# Editing a nanobody against an Erythrobacter TonB C-terminal domain-containing protein

A histidine stands out on one strand of this site, offering a ring to lie against and nitrogens for hydrogen bonds. Elsewhere in the site, a helix presents alanines, a serine and arginines. The target is a TonB C-terminal domain-containing protein from Erythrobacter, possibly just one domain of it, and the binder is a nanobody.

Target sequence: MTRYTYKPLRHLAVPVLALGLSLPMVASPALAGDQEQIEVTSKSEMKRWQDKATRKLNNALRQAPGRHSVVPGNGIVQIAFRMGADGRPEQLEVHSNSADWKAERMAKYAVKRLGNISDVPVGNADGARFVANIIFAADQIQHKELKLALARSERARLAAGEAESETIVLGG

Starting nanobody: QVQLVESGGGLVQPGRSLRLSCAASGYINSKAPYAWYRQAPGKQRELVASINYKQSQTYADSVKGRFTISRDNGKNTVYLQMNSLKPEDTAVYYCNVLFIEYWGQGTQVTVSS

A model of the two together, with the target as the first chain:
């Protein structure tokens, strides 16, 4: 079984568990058993895709032009985008930026370097909305604070409704 | 530094309206997102509404259809129009720039017969 079919019950079961608390205890017991292999496999595929995409973003940020000469300010840049006809990110828009213009420039650079994203495990990638959350922090204390702030915002976004829950998020 | 000052709270009867304002001073990125939170006695602070610089809005379920967040980017000012107020809306209301830890004193809203 290879599809995201949860279709018979796609809005099911897990919305409560997936919400706001999907932190470290996501070590999902469903993956321990074969009986729910189909639905857990689809969620596991998305998680692996998101982790891969987040690694690509981090690698691109490390290679961003000018990163050594101008230090970005602390904050989070959220870049919204779509998948283009060639499978690469397009229609990049700044959804929000609490850092500065340097952070925004680096964030756009990193999203453009995601490469082909057509392997995202969803049924309609052409219609999907993506948001990259890119944290800029001067030290580990600030980074932890920004990660917690992002987690609060994500819980509120997911609670706000079905349309927001269909956005594919990456980074963090 | 950045300061956020809330105003417009007060005591009102159920069913009435209030409009809260939040004035920001100091430098804030023009694309920074804003939010209103509230905290009732003995409860944790909760998100009420948020808005980005392109006017994309999010609302808590408990206030959808009754509250409206808006922003004037030119004045660094954010508003919360609160209609059809209920006693459970009683709280101190705070505005905040999302992802930044600046909190003001808040403005008290009390809805009581």

Every structure and every effect on binding here is computed, not measured. Residues are numbered sequentially along each chain, not by an antibody scheme. Each step modifies the current lead, the best design so far, and is compared with it.

## Step 1: N29D/T58V

Binder Asn29, in CDR1, rests on target Asn97 and hydrogen-bonds to the Ala99 backbone. Binder Thr58, in CDR2, grazes target Ala156 and Ala160. Gain, loss or no change from N29D/T58V?

Prediction: Loss, so the starting design stays. The nanobody docks differently, with Asp29 forming a salt bridge to target Arg152 and Val58 brushing target Ala99. The new charge may favor this other pose.

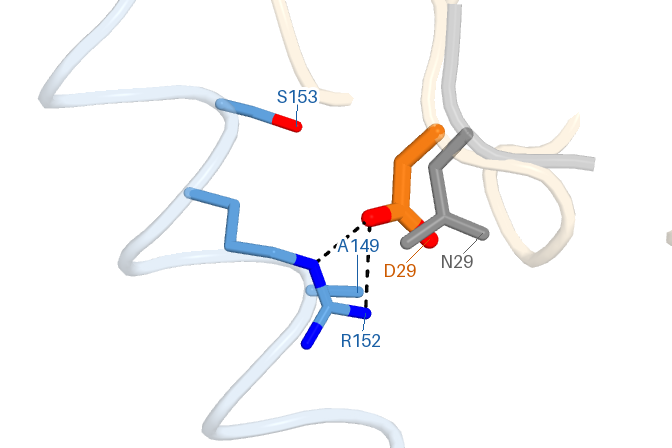
N29D near target Ala149, Arg152 and Ser153, with the old binder laid onto the new pose (old side chain gray, new orange, target blue). Dashes in these pictures mark polar contacts in a single prediction; the text goes by what most predictions agree on, which may be fewer bonds.

## Step 2: Y53F/I100L

Binder Tyr53, in CDR2, lies against target Val94 and His95 and hydrogen-bonds to the Val94 backbone. Binder Ile100, in CDR3, touches target Ser98. Is binding preserved, improved or reduced following Y53F/I100L?

Prediction: Improved, and both substitutions carry forward. Phe53 keeps the packing without the hydrogen bond, and Leu100 still meets target Ser98. The hydroxyl looks dispensable, but the contacts do not explain the gain.

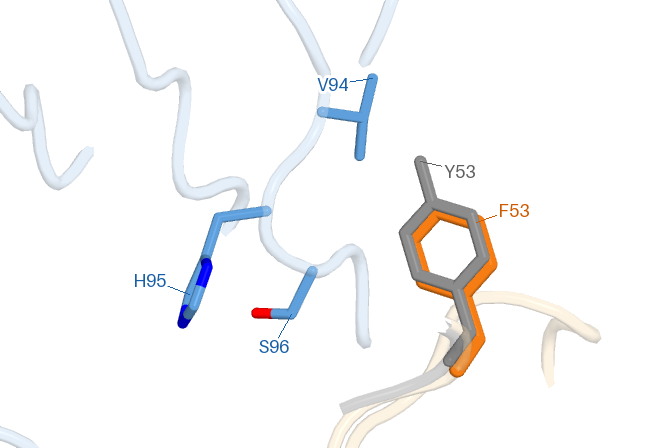
Y53F beside target Val94, His95 and Ser96.

## Step 3: F53L/L98F

Binder Phe53 covers target Val94 and His95, while binder Leu98, in CDR3, just reaches target Ser153. Would the nanobody bind better or worse after F53L/L98F?

Prediction: Much worse, apparently. No reliable complex emerges, and the current lead stands. Leucine may be a poor replacement for a flat ring, or Phe98 may crowd the interface.

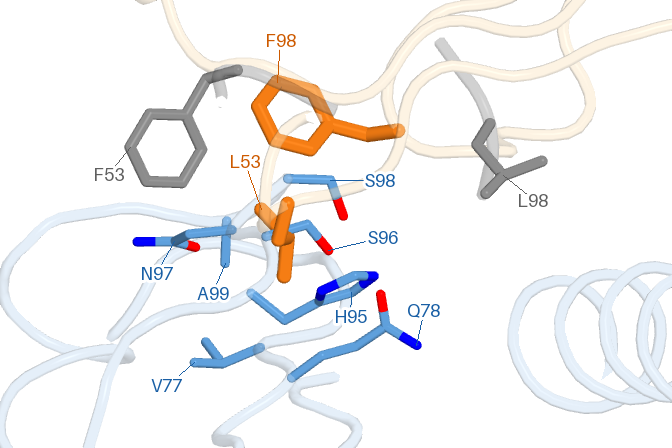
F53L/L98F laid onto the earlier pose, near target Gln78 and His95 through Ala99.

## Step 4: T58I/L98E

Binder Thr58 now has no consistent partner, and binder Leu98 only skims target Ser153. Does T58I/L98E make this a better binder?

Prediction: Yes, and both substitutions are kept. Ile58 packs against target Arg157, and Glu98 hydrogen-bonds to target Ser153. Binder Tyr37 and Trp103 also reach target Arg152, while binder Lys31 shifts its packing from target Val94 to Asn97. Better engagement of the helix probably helps, though the credit cannot be divided.

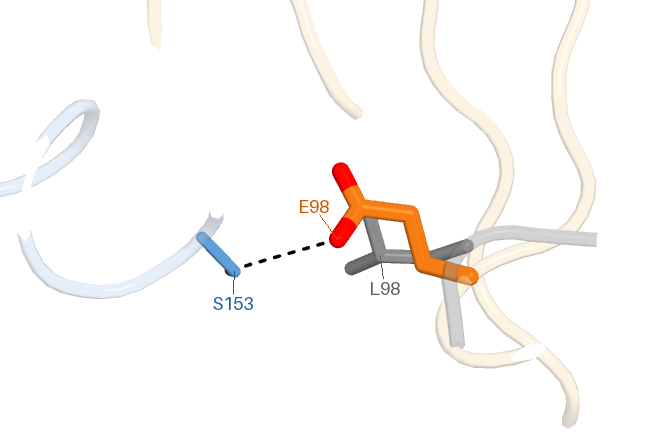
L98E beside target Ser153.

## Step 5: K31Q/F53V

Binder Lys31, in CDR1, forms a salt bridge with target Glu104 and meets Asn97 through packing and a backbone hydrogen bond. Binder Phe53 sits on target Val94 and His95. Gain, loss or no change from K31Q/F53V?

Prediction: A large loss, with no dependable pose, so neither is kept. Glutamine cannot form the salt bridge and valine offers less surface than a ring. Either could be responsible.

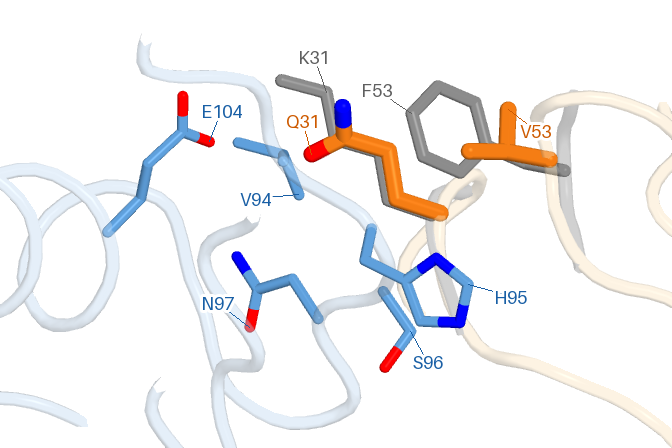
K31Q/F53V with target Val94 through Asn97 and Glu104.

## Step 6: N29Q/S56H

Binder Asn29 contacts target Asn97 and the Ala99 backbone. Binder Ser56, in CDR2, lightly touches target His95. Is binding preserved, improved or reduced following N29Q/S56H?

Prediction: Roughly preserved, which leaves the current lead in place. Gln29 stays on target Asn97 but loses the hydrogen bond to Ala99. His56 packs on target His95 and hydrogen-bonds to Glu164. These changes may cancel out.

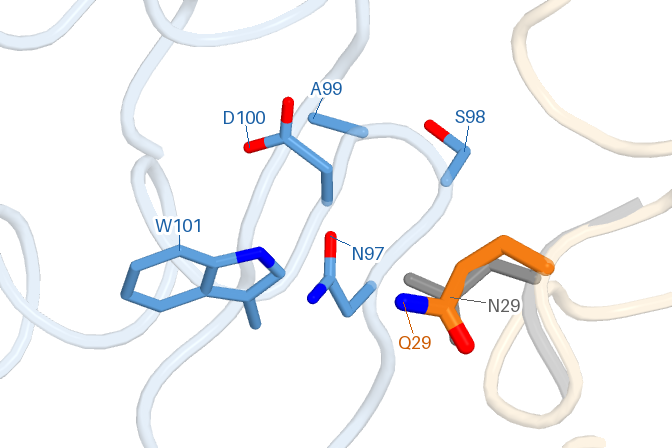
N29Q beside target Asn97 through Trp101.

## Step 7: Y27R/N29L

Binder Tyr27, in CDR1, makes no lasting contact, while binder Asn29 engages target Asn97 and Ala99. Would the nanobody bind better or worse after Y27R/N29L?

Prediction: Far worse, and both are dropped. Arg27 and Leu29 merely brush the target loop around Ser98, and binder Trp103 leaves target Arg152. This polar patch may prefer a neutral amide at position 29, though Arg27 could share the blame.

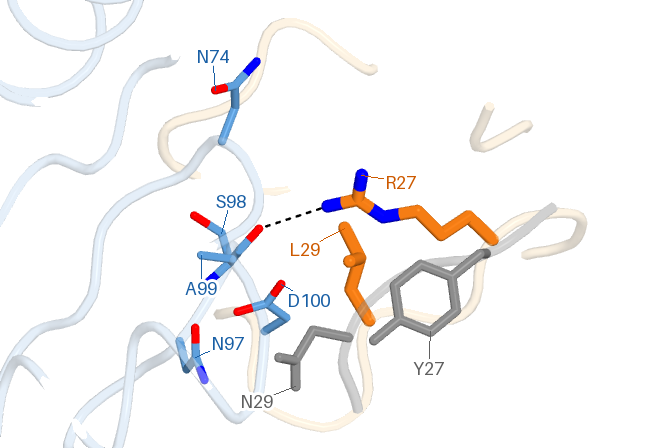
Y27R/N29L near target Asn74 and Asn97 through Asp100.

## Step 8: N52E/F99L

Binder Asn52, in CDR2, hydrogen-bonds to both the side chain and backbone of target His95. Binder Phe99, in CDR3, nestles among target Ile76, Gln78, Ala149, Leu150 and Ser153. Does N52E/F99L make this a better binder?

Prediction: No, a much worse one, with no trustworthy placement. The current lead remains. Leucine probably underfills the pocket between strand and helix, and a longer, charged glutamate may fit poorly beside target His95.

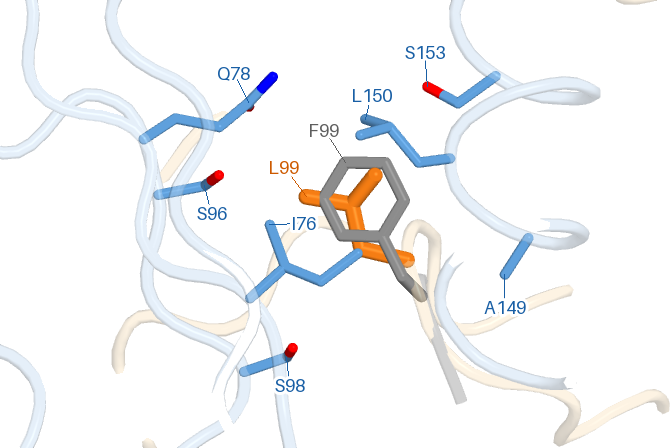
F99L among target Ile76, Gln78, Ala149, Leu150 and Ser153.

## Step 9: K31N/I58D

Binder Lys31 pairs with target Glu104 and Asn97, and binder Ile58 leans on target Arg157. Gain, loss or no change from K31N/I58D?

Prediction: A large loss. The docking becomes uncertain, and the pair is discarded. As in step 5, the salt bridge to target Glu104 is no longer possible. Aspartate also gives up isoleucine's nonpolar surface, which a nearby arginine may not make up for.

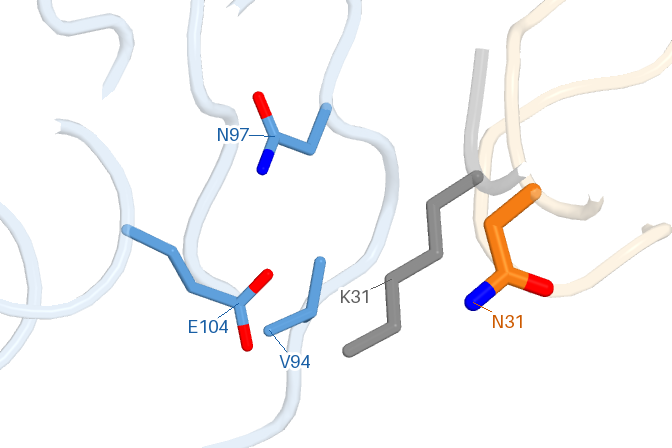
K31N laid onto the earlier pose, near target Val94, Asn97 and Glu104.

## Step 10: P33Y/F99L

Binder Pro33, in CDR1, rests on target Ser96, and binder Phe99 fills the pocket between strand and helix. Is binding preserved, improved or reduced following P33Y/F99L?

Prediction: Reduced, so the current lead holds. Tyr33 packs on target His95 and Ser96 and hydrogen-bonds to His95, while binder Asn52 loses its bond to that residue's backbone. Leu99 keeps target Ile76, Gln78 and Leu150 and gains a backbone hydrogen bond to Ser98, but misses Ala149 and Ser153. The new bonds seem not to offset a less well filled pocket.

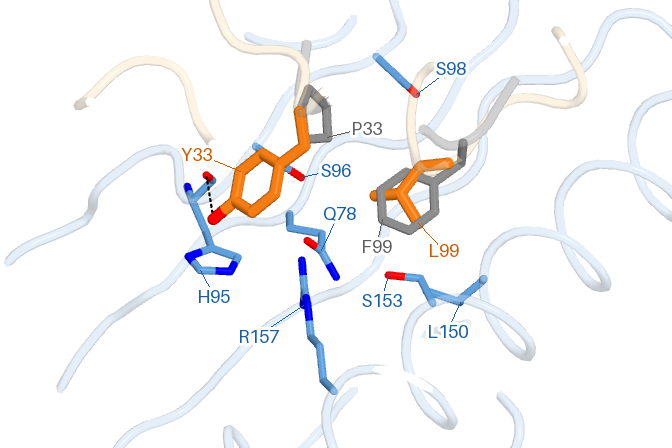
P33Y/F99L near target Gln78, His95, Ser96, Leu150 and Ser153.

## Step 11: P33R/F99A

Again binder Pro33 starts on target Ser96, and binder Phe99 between target Ile76 and Leu150. Would the nanobody bind better or worse after P33R/F99A?

Prediction: Much worse, with no convincing complex, and neither is retained. Alanine would leave the pocket largely empty, and arginine may be too long and charged for the space over target Ser96.

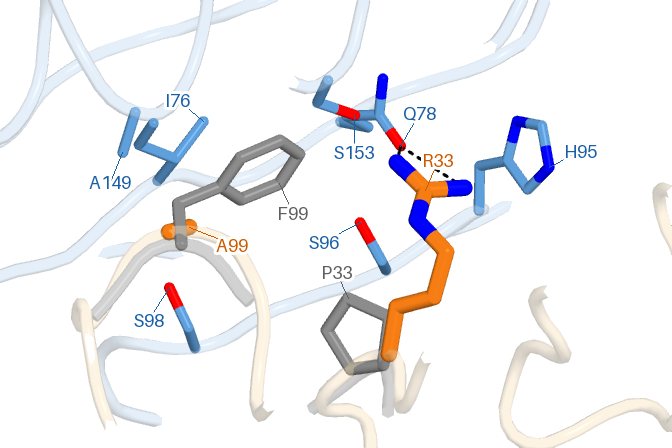
P33R/F99A with target Ile76, Gln78, His95, Ser96 and Ser153.

## Step 12: F99W/E101I

Binder Phe99 occupies its pocket, and binder Glu101, also in CDR3, forms a salt bridge with target Arg152. Does F99W/E101I make this a better binder?

Prediction: No, a far worse one that finds no clear pose. The current lead is unchanged. Tryptophan may overfill the pocket, and isoleucine cannot pair with the arginine's charge.

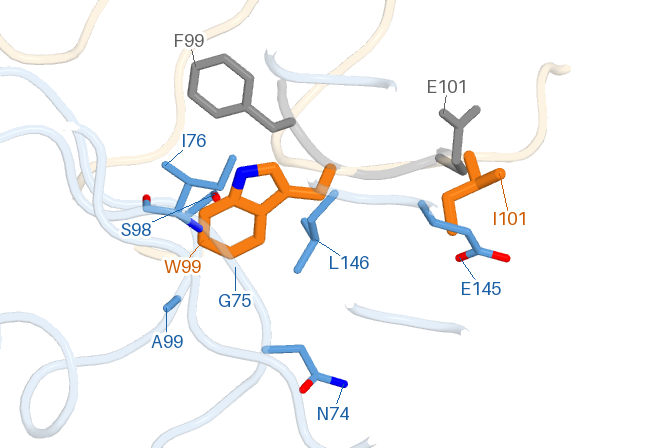
F99W/E101I laid onto the earlier pose, near target Ile76, Ser98, Glu145 and Leu146.

## Step 13: F99Y/L100Y

Binder Phe99 reaches from target Ile76 and Gln78 across to the helix, and binder Leu100 touches target Ser98. Gain, loss or no change from F99Y/L100Y?

Prediction: A large loss, so both are set aside. Tyr99 retains the ring's packing and adds hydrogen bonds to target Gln78 and Ser153, while Tyr100 finds no stable contact. The contacts hardly explain so large a drop. Burying a hydroxyl may be costly, or the lost packing at position 100 may matter.

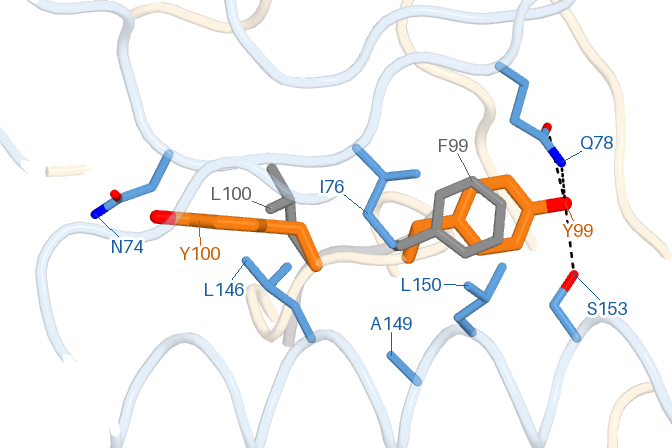
F99Y/L100Y near target Ile76, Gln78, Ala149, Leu150 and Ser153.

## Step 14: P33I/N52T

Binder Pro33 sits on target Ser96, and binder Asn52 hydrogen-bonds to target His95. Is binding preserved, improved or reduced following P33I/N52T?

Prediction: Improved, and this becomes the current lead. Ile33 keeps the contact with target Ser96, while Thr52 only grazes His95. Binder framework residues Ala60 and Asp61 now engage target Ala160, through packing and a backbone hydrogen bond respectively. Binder Lys31 packs on target Val94 again, and binder Tyr37 leaves target Arg152. A subtle reseating may outweigh the lost hydrogen bonds.

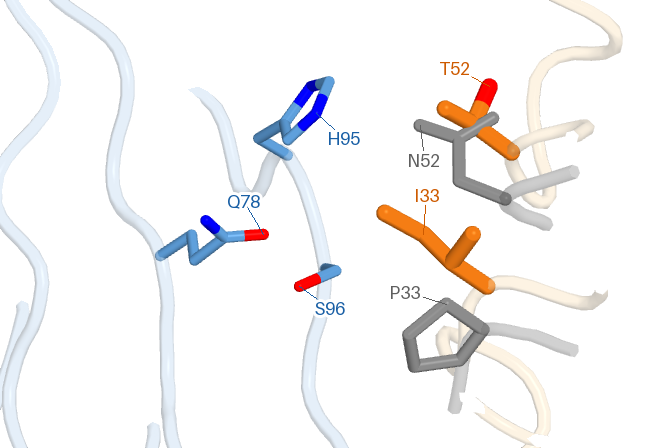
P33I/N52T beside target Gln78, His95 and Ser96.

## Step 15: A32Q/I33S

Binder Ala32, in CDR1, makes a backbone-to-backbone hydrogen bond with target Asn97, and binder Ile33 covers target Ser96. Would the nanobody bind better or worse after A32Q/I33S?

Prediction: Far worse, so the current lead stays. Gln32 touches target Ser98 but loses the backbone bond, and Ser33 scarcely reaches target His95 and Ser96. CDR1 probably sits less snugly on the strand.

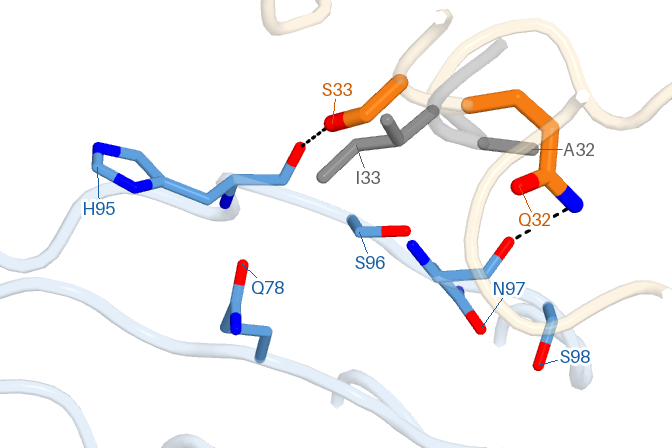
A32Q/I33S near target Gln78 and His95 through Ser98.

## The resulting design

The best design comes from step 14 and carries P33I/N52T/Y53F/T58I/L98E/I100L. It is predicted to bind far better than the start, with a confidently modelled interface.

Final nanobody: QVQLVESGGGLVQPGRSLRLSCAASGYINSKAIYAWYRQAPGKQRELVASITFKQSQIYADSVKGRFTISRDNGKNTVYLQMNSLKPEDTAVYYCNVEFLEYWGQGTQVTVSS

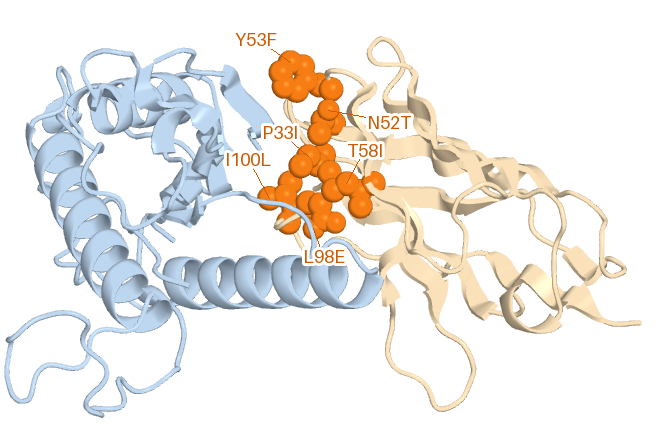
The whole final complex, with the target pale blue, the binder pale orange and side chains that differ from the start as orange spheres.

## What this target wants

Substitutions always came in pairs, so preferences at single positions are inferences.

The predictions favor phenylalanine at binder position 99, in the pocket lined by target Ile76, Gln78, Leu150 and Ser153, with leucine at 100 against target Ser98. Every variant that replaced Phe99 fared worse, whether the replacement was smaller, larger or more polar.

Along the target strand and its adjoining loop, they favor a neutral amide at binder position 29, alanine at 32 with its backbone bond to target Asn97, a compact nonpolar residue at 33 and an aromatic ring at 53. Hydrogen bonds from binder position 52 to target His95 appear optional. Along the helix, they favor binder Ile58 against target Arg157 and binder Glu98 bonded to target Ser153.

The modelled salt bridges join binder Lys31 to target Glu104, binder Glu101 to target Arg152, and binder Lys54, which was never varied, to target Glu93. The predictions argue against removing the charges at binder positions 31 and 101, placing acids at 29, 52 or 58, or accepting poorer packing just to add a hydrogen bond.